# Binder substitutions against a DinB family protein from Deinococci

The binder covers a mixed surface on this DinB family protein: helices bearing aromatic and charged side chains, lysine-rich loops, and strands with a tyrosine beside a glutamate.

Target sequence: MNQELKTFYDLAKDTRAGVLDWLETLPPEVFTLEHEQFAYGSLRNIYAHIADCYLWWVGAVGLGLEQNVIKAKEVSELREAFSKLDATINEALGSFDSLDEPFSWTSPKGYKEILTRRWLILHPITHEFHHKGQALALARVLGHSHPGNPDTDLVTPKAIGEIK

Starting minibinder, 81 residues: SAIMRSVTPAELRLAQAYVRAYNDYVYNSIDEDEDDAKARYERAKDEALDAYLAEHGEATPEGRARQKTKMDQAAEWLINT

Co-folded model of the target and the binder:
Amino acid sequence: MNQELKTFYDLAKDTRAGVLDWLETLPPEVFTLEHEQFAYGSLRNIYAHIADCYLWWVGAVGLGLEQNVIKAKEVSELREAFSKLDATINEALGSFDSLDEPFSWTSPKGYKEILTRRWLILHPITHEFHHKGQALALARVLGHSHPGNPDTDLVTPKAIGEIK
Amino acid sequence: SAIMRSVTPAELRLAQAYVRAYNDYVYNSIDEDEDDAKARYERAKDEALDAYLAEHGEATPEGRARQKTKMDQAAEWLINT
Repeated sequence: MNQELKTFYDLAKDTRAGVLDWLETLPPEVFTLEHEQFAYGSLRNIYAHIADCYLWWVGAVGLGLEQNVIKAKEVSELREAFSKLDATINEALGSFDSLDEPFSWTSPKGYKEILTRRWLILHPITHEFHHKGQALALARVLGHSHPGNPDTDLVTPKAIGEIK
Repeated sequence: SAIMRSVTPAELRLAQAYVRAYNDYVYNSIDEDEDDAKARYERAKDEALDAYLAEHGEATPEGRARQKTKMDQAAEWLINT
């Protein structure tokens, strides 16, 4: 298992927990409120998309698992979806080898790419932070600014012995 | 990505319209009949494609099919990256 990738994912997971906590404080109607200038429309859709990206690249492409689209109406359902996909990410971290060996891949729609297993893990993680920024911006536009100052990327590591 | 290097600015806008239709279908149809949601999604893509083709002059069924395939591929990349 690659410890650097595991640490990166665990820090991303801890960062996500804080965002989910904050989303749960919002009025439920704000969580699903759409804004036409945001491609995913709502906070719910952005976070469902984040989960779908992990499940697609790591689960389906990397592990050969069946793709399931996240259909969450509220934050508790998002937490459940992310809790389940954590097992998928940990399976990949434990089973992926030859992380930098290129392989050819063809998408279901027929476009072709050369990928690596390292990229399959790294992309969903960086993608999550990209969309986290969009979610915080959307929430600000909707009048519900995140209370943090500043809006930070990665949470600081926990003390040694607290990191699992 | 090879697919994204091959799209023009107008094609990028069409692919983005495909992405918006996909997002509406996937995330905003939770309580909707699946066949109705899927039909709405396909219509939204067809309308965007037809508007693009009206501006860019593609007249043949074969040309339309090729453009649709290209846009489905581009949108798939955008959806997943």

All structures and binding effects here are computed estimates that experiments would have to confirm. Each variant is built on, and compared with, the best design so far, called the parent. Substitutions always refer to the binder.

## 1. p.Asp72Arg

Logged p.Asp72Arg; predicted affinity is much worse. In the parent, Asp72 of helix 4 only grazes target Lys109. The variant yields no reliable pose, so its contacts cannot be read. One possible cause is repulsion between the arginine and that lysine.

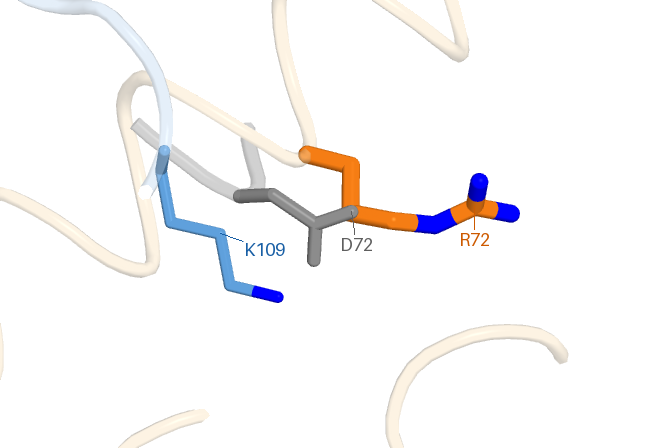
p.Asp72Arg overlaid on the parent's pose near Lys109, with the old side chain gray, the new one orange and target residues blue. In every panel, a dashed line is a polar contact in that particular model; only those that persist from model to model count as bonds in the text.

## 2. p.Glu76Arg + p.Asn80Thr

Once p.Glu76Arg + p.Asn80Thr is made, the predicted interaction is severely undermined. In helix 4, Glu76 normally hydrogen-bonds to target Ser107 and the Lys109 backbone while resting against Lys109 and Tyr111. Asn80 lies against target Trp56 and Trp57. No dependable pose emerges. Charge reversal beside Lys109 is a plausible cause, but the two effects cannot be separated.

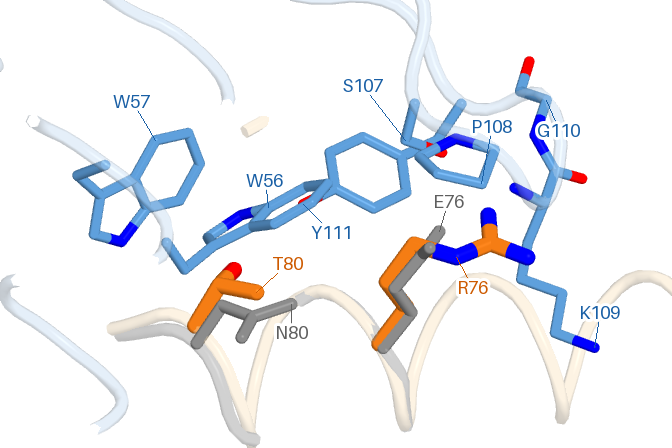
p.Glu76Arg + p.Asn80Thr overlaid on the parent's pose, with target Trp56, Trp57, Ser107, Lys109 and Tyr111.

## 3. p.Tyr27Leu + p.Asn28Gln + p.Glu76Phe

The computed verdict on p.Tyr27Leu + p.Asn28Gln + p.Glu76Phe is strongly detrimental. The parent's Tyr27, in helix 2, nestles among target Tyr40, Asn45, Ala48 and His49 and hydrogen-bonds to Asp52. Asn28 bonds to target Glu34, Arg44 and Asn45. The variant cannot be placed with confidence. Leucine and phenylalanine lack hydrogen-bonding side chains and glutamine reaches farther than asparagine, so any of the three could contribute.

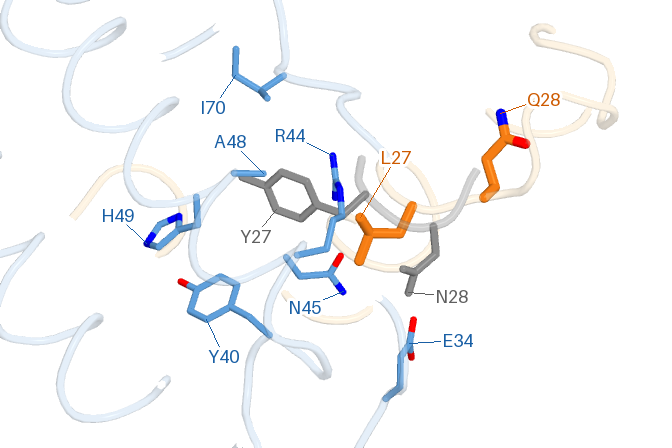
p.Tyr27Leu + p.Asn28Gln near target Glu34, Tyr40, Arg44, Asn45 and His49.

## 4. p.Tyr27His

Against the parent, p.Tyr27His roughly ties on predicted affinity. Histidine gives up packing with target Tyr40 and His49 but keeps Asn45, Ala48 and the hydrogen bond to Asp52. New bonds form from His27 to the target's Ile70 backbone and from the binder's Val26 backbone to target Lys71, perhaps offsetting the loss. The parent retains tyrosine.

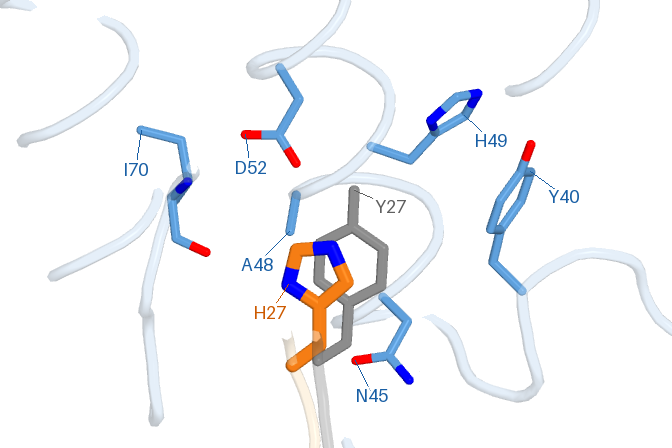
p.Tyr27His among target Tyr40, Asn45, Ala48, His49, Asp52 and Ile70.

## 5. p.Ser1Asn

Following p.Ser1Asn, the complex shows improved predicted binding. The N-terminal residue keeps its hydrogen bond to target Glu113 and adds one to the Lys112 backbone, possibly through the amide's longer reach. Binder Asp72 now packs against Lys109, Asn80 bonds to Tyr111, and Trp77 trades packing on Glu113 for a hydrogen bond, although Ile3 leaves Tyr111. This variant becomes the parent.

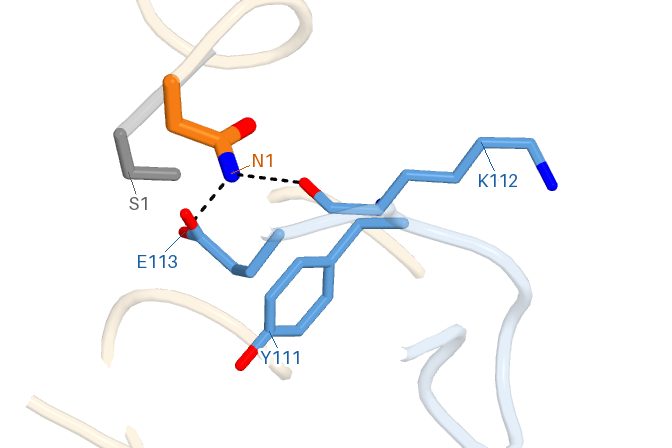
p.Ser1Asn beside target Tyr111, Lys112 and Glu113.

## 6. p.Gln73Asn + p.Glu76Pro + p.Trp77Glu

The combination p.Gln73Asn + p.Glu76Pro + p.Trp77Glu probably impairs binding greatly, according to the model. All three original side chains cover target Tyr111, with Gln73 also bonding to the Lys109 backbone and Trp77 to Glu113. No trustworthy pose results. Proline may disrupt helix 4, asparagine may fall short, and glutamate may repel Glu113.

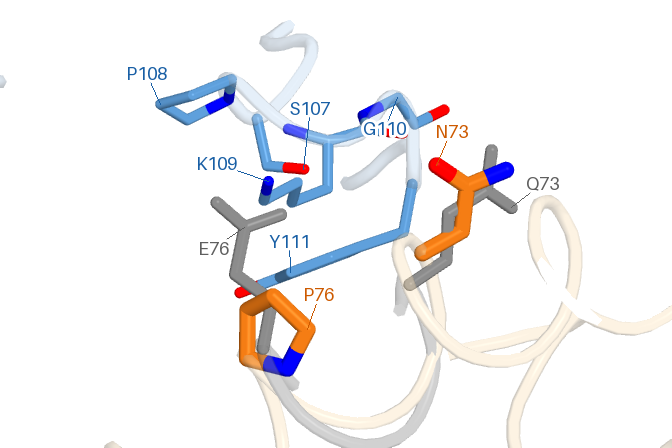
p.Gln73Asn and p.Glu76Pro overlaid on the parent's pose along target Ser107 to Tyr111.

## 7. p.Asn1Glu + p.Asn80Tyr + p.Thr81Gln

Logged p.Asn1Glu + p.Asn80Tyr + p.Thr81Gln; predicted affinity worsens. Glu1 loses the bond to target Lys112 and holds the like-charged Glu113 only through its own backbone. Tyr80 packs against target Trp56, Trp57, Trp105 and Tyr111, but the hydrogen bonds Asn80 made to Trp57, His123 and Tyr111 disappear. Gln81, like threonine, only brushes target His123. The added packing apparently fails to repay the lost polar contacts.

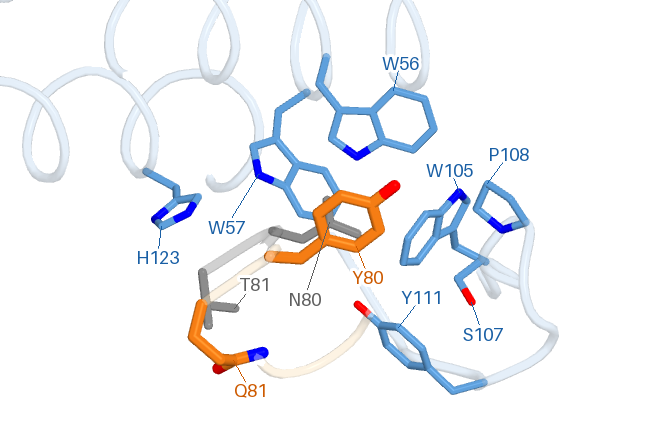
p.Asn80Tyr + p.Thr81Gln near target Trp56, Trp57, Trp105, Tyr111 and His123.

## 8. p.Asn1Ser + p.Asn80His + p.Thr81His

With p.Asn1Ser + p.Asn80His + p.Thr81His in place, the predicted interaction is strengthened. His80 lies against target Trp56 and Trp57 and preserves the backbone bonds to Trp57 and His123, though not the bond to Tyr111. His81 replaces a marginal contact with packing on target Trp57 and Trp119. Ser1 gives up Lys112, while binder Ile3 returns to Tyr111.

Because serine was the less favored residue in variant 5, the histidines likely supply the gain, perhaps because their flat rings suit tryptophans. All three substitutions carry forward.

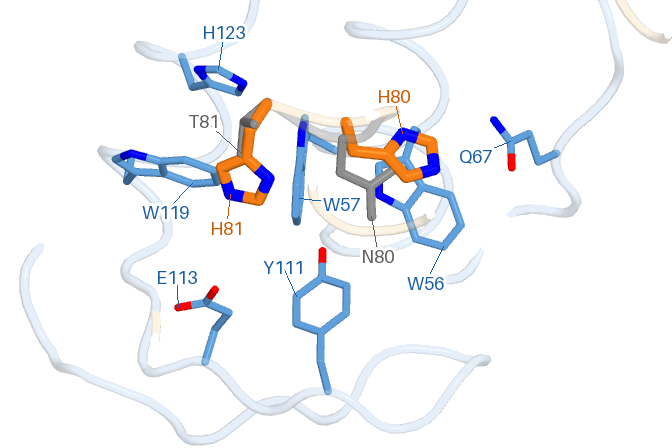
p.Asn80His + p.Thr81His with target Trp56, Trp57, Trp119 and His123.

## 9. p.Tyr27Arg + p.Lys38Glu + p.Gln73Ser

The model judges p.Tyr27Arg + p.Lys38Glu + p.Gln73Ser highly detrimental. Arg27 forms a salt bridge with target Glu34 but abandons Tyr40, Ala48, His49 and Asp52, and binder Asn28 loses its bond to that glutamate. Ser73 bonds to the target's Tyr111 backbone but loses glutamine's packing and its bond to Lys109. Position 38, in helix 3, makes no lasting contact either way. New contacts elsewhere seem unable to compensate for weakening two patches at once.

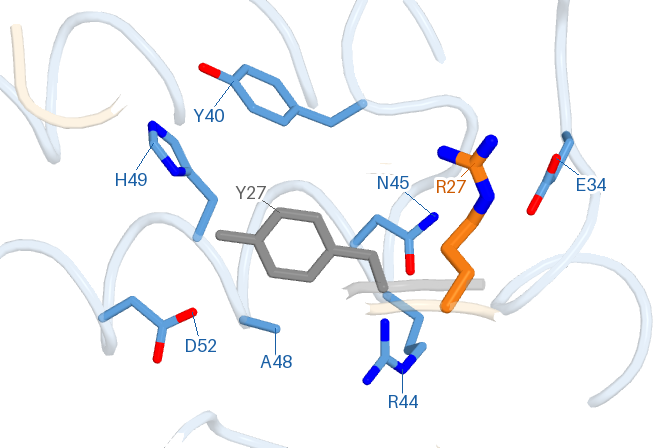
p.Tyr27Arg near target Glu34, Tyr40, Asn45, His49 and Asp52.

## 10. p.Asp36Glu

Compared with the parent, p.Asp36Glu is about level on predicted affinity. This helix 3 position has no persistent target contact with either residue, and the charge is conserved. The parent stands.

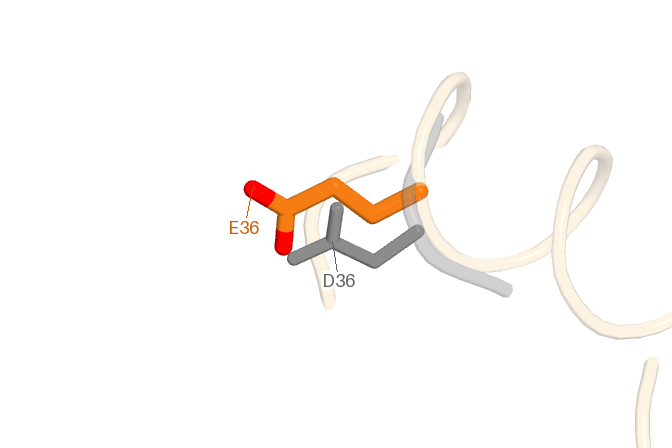
p.Asp36Glu, with no target residue near enough to draw.

## 11. p.Glu76Asp

Following p.Glu76Asp, the modelled complex shows impaired binding. Aspartate still touches target Lys109 and Tyr111, but exchanges the bonds to Ser107 and the Lys109 backbone for one to Tyr111. Binder Asp72 also loses its packing against Lys109. With charge unchanged, this isolated substitution suggests that glutamate's extra methylene provides necessary reach.

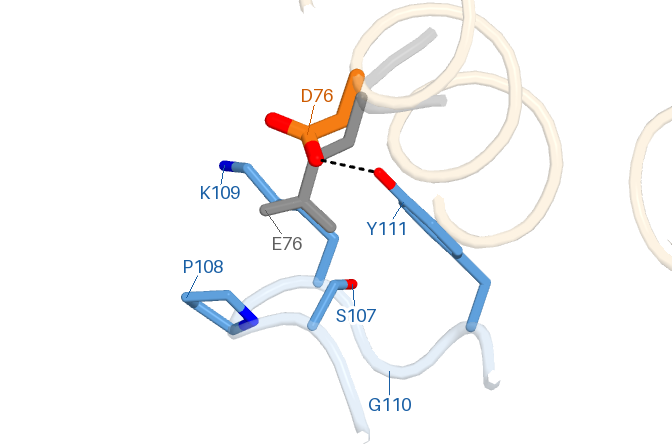
p.Glu76Asp beside target Ser107, Lys109 and Tyr111.

## 12. p.His80Val

By prediction, p.His80Val probably impairs binding. Valine keeps the packing against target Trp56 and Trp57 and both backbone bonds, so local contacts do not explain the drop. Farther away, binder Asp72 loses Lys109. Valine's smaller surface or weak helix preference could matter.

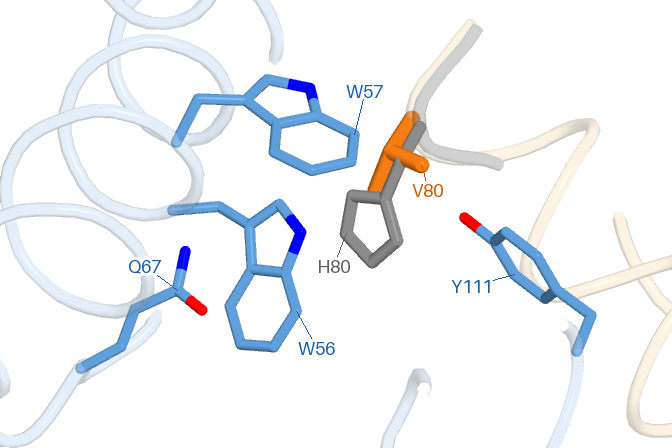
p.His80Val near target Trp56, Trp57, Gln67 and Tyr111.

## 13. p.Tyr27Asp + p.Asn28Tyr + p.Glu76Gln

Logged p.Tyr27Asp + p.Asn28Tyr + p.Glu76Gln; predicted affinity falls steeply. Asp27 leaves the tyrosine's pocket for a salt bridge with target Arg44. Tyr28 replaces the bonds to target Glu34 and Asn45 with a backbone bond to Lys71. Binder Asp31 loses its salt bridge to target Lys73, and binder Lys45 approaches the like-charged Lys109. Gln76 retains glutamate's contacts, which points toward helix 2, although the lost charge may also count.

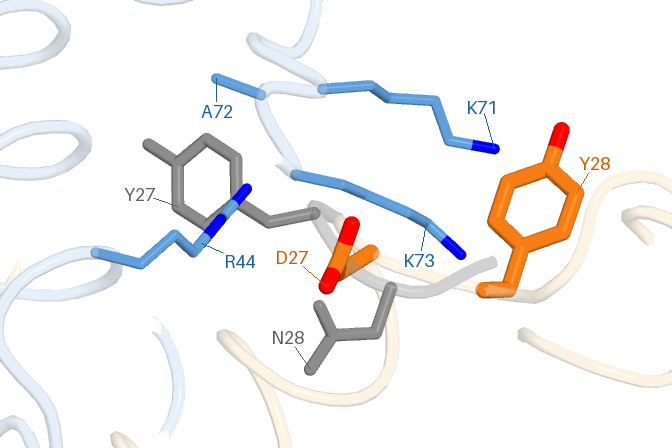
p.Tyr27Asp + p.Asn28Tyr, with the parent overlaid on the new pose, near target Arg44, Lys71 and Lys73.

## 14. p.Ala21Gly + p.Val26Ala

Once p.Ala21Gly + p.Val26Ala is made, the computed interaction is strengthened. Position 21 has no stable target contact before or after. Ala26 surrenders packing on target Val69, but its backbone and that of Tyr25 now bond to target Lys71. Binder Asn23 gains bonds to Asn45 and the Tyr40 backbone, while Tyr27 loses its backbone bond to Arg44. Less bulk may let helix 2 settle more favorably, though neither substitution is tested alone. Both carry forward.

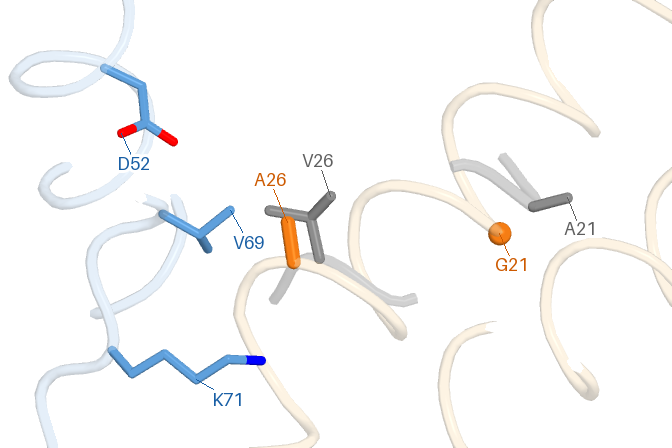
p.Ala21Gly + p.Val26Ala, with target Asp52, Val69 and Lys71.

## 15. p.Ile3Lys + p.Ser29Leu + p.Glu76Lys

For p.Ile3Lys + p.Ser29Leu + p.Glu76Lys, the predicted verdict is severely detrimental. In the parent, Ile3 of helix 1 rests on target Tyr111, and Ser29, in a loop, bonds to target Lys71. The variant has no credible pose. Losing those interactions could contribute, as could putting a positive charge at position 76, beside target Lys109.

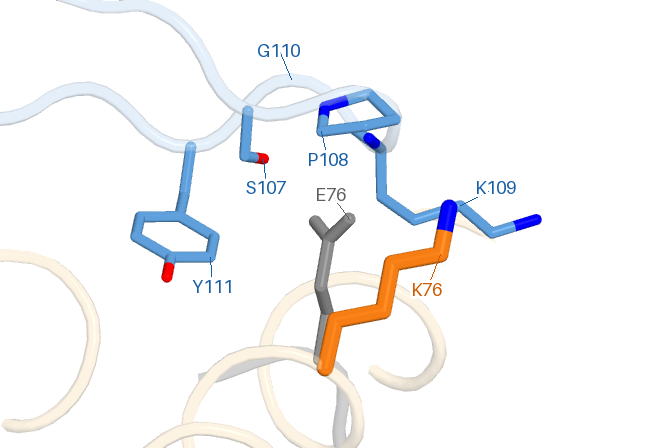
p.Glu76Lys overlaid on the parent's pose near target Ser107, Lys109 and Tyr111.

## 16. p.Arg13Glu

Against the parent, p.Arg13Glu essentially ties on predicted affinity. Neither residue at this helix 2 position holds a target contact, which may explain why charge reversal is tolerated. Binder Ile30 loses packing with target Lys71 at no evident cost. The substitution is not kept.

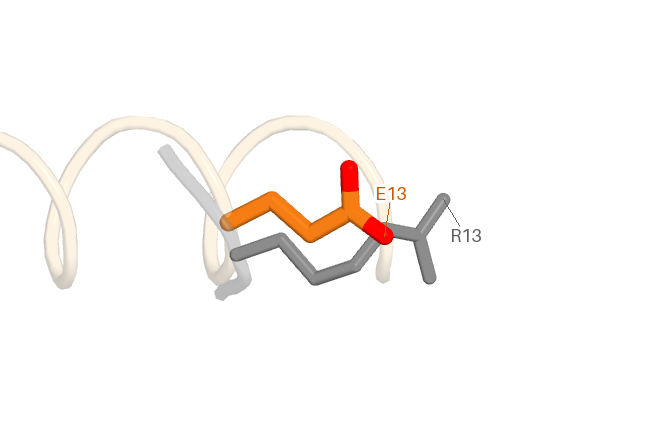
p.Arg13Glu, with no target residue within drawing range.

## The resulting design and what the target favors

The best design is variant 14, which differs from the start by p.Ala21Gly + p.Val26Ala + p.Asn80His + p.Thr81His. Its interface is modelled with confidence, and its predicted binding is far better than that of the starting design.

Final sequence: SAIMRSVTPAELRLAQAYVRGYNDYAYNSIDEDEDDAKARYERAKDEALDAYLAEHGEATPEGRARQKTKMDQAAEWLIHH

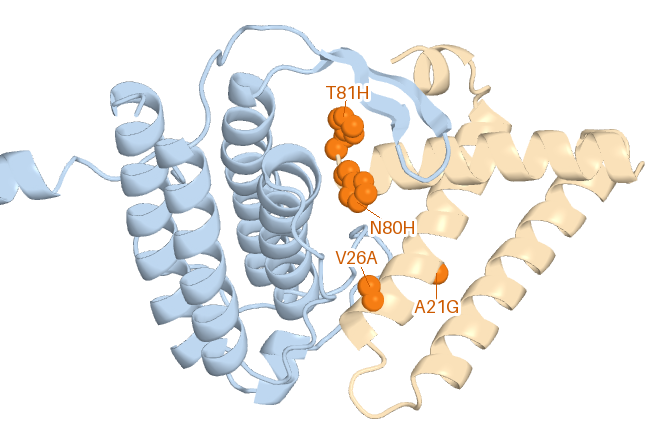
The final complex, with the target pale blue, the binder pale orange and side chains that differ from the start as orange spheres.

Along binder helix 2, the predictions favor a polar ring at position 27, tyrosine or histidine, that reaches target Asp52. Asn23 and Asn28 supply hydrogen bonds around target Asn45. Small residues at 21 and 26 are favored as a pair, and Ser29, Ile30 and Asp31 engage target Lys71 and Lys73.

Along helix 4, they favor glutamate at 76, long enough to reach target Ser107 and the Lys109 backbone, with Gln73 and Trp77 covering Tyr111. Histidines at 80 and 81 suit the target's tryptophans, and a neutral hydrogen-bonding residue at position 1 suits Glu113.

The predictions disfavor arginine at 72, aspartate at 76 and valine at 80. Positive charge at 76 and non-aromatic residues at 27 also look unfavorable, although those appear only in combined substitutions. The changes tried at positions 13 and 36, away from the interface, make little predicted difference.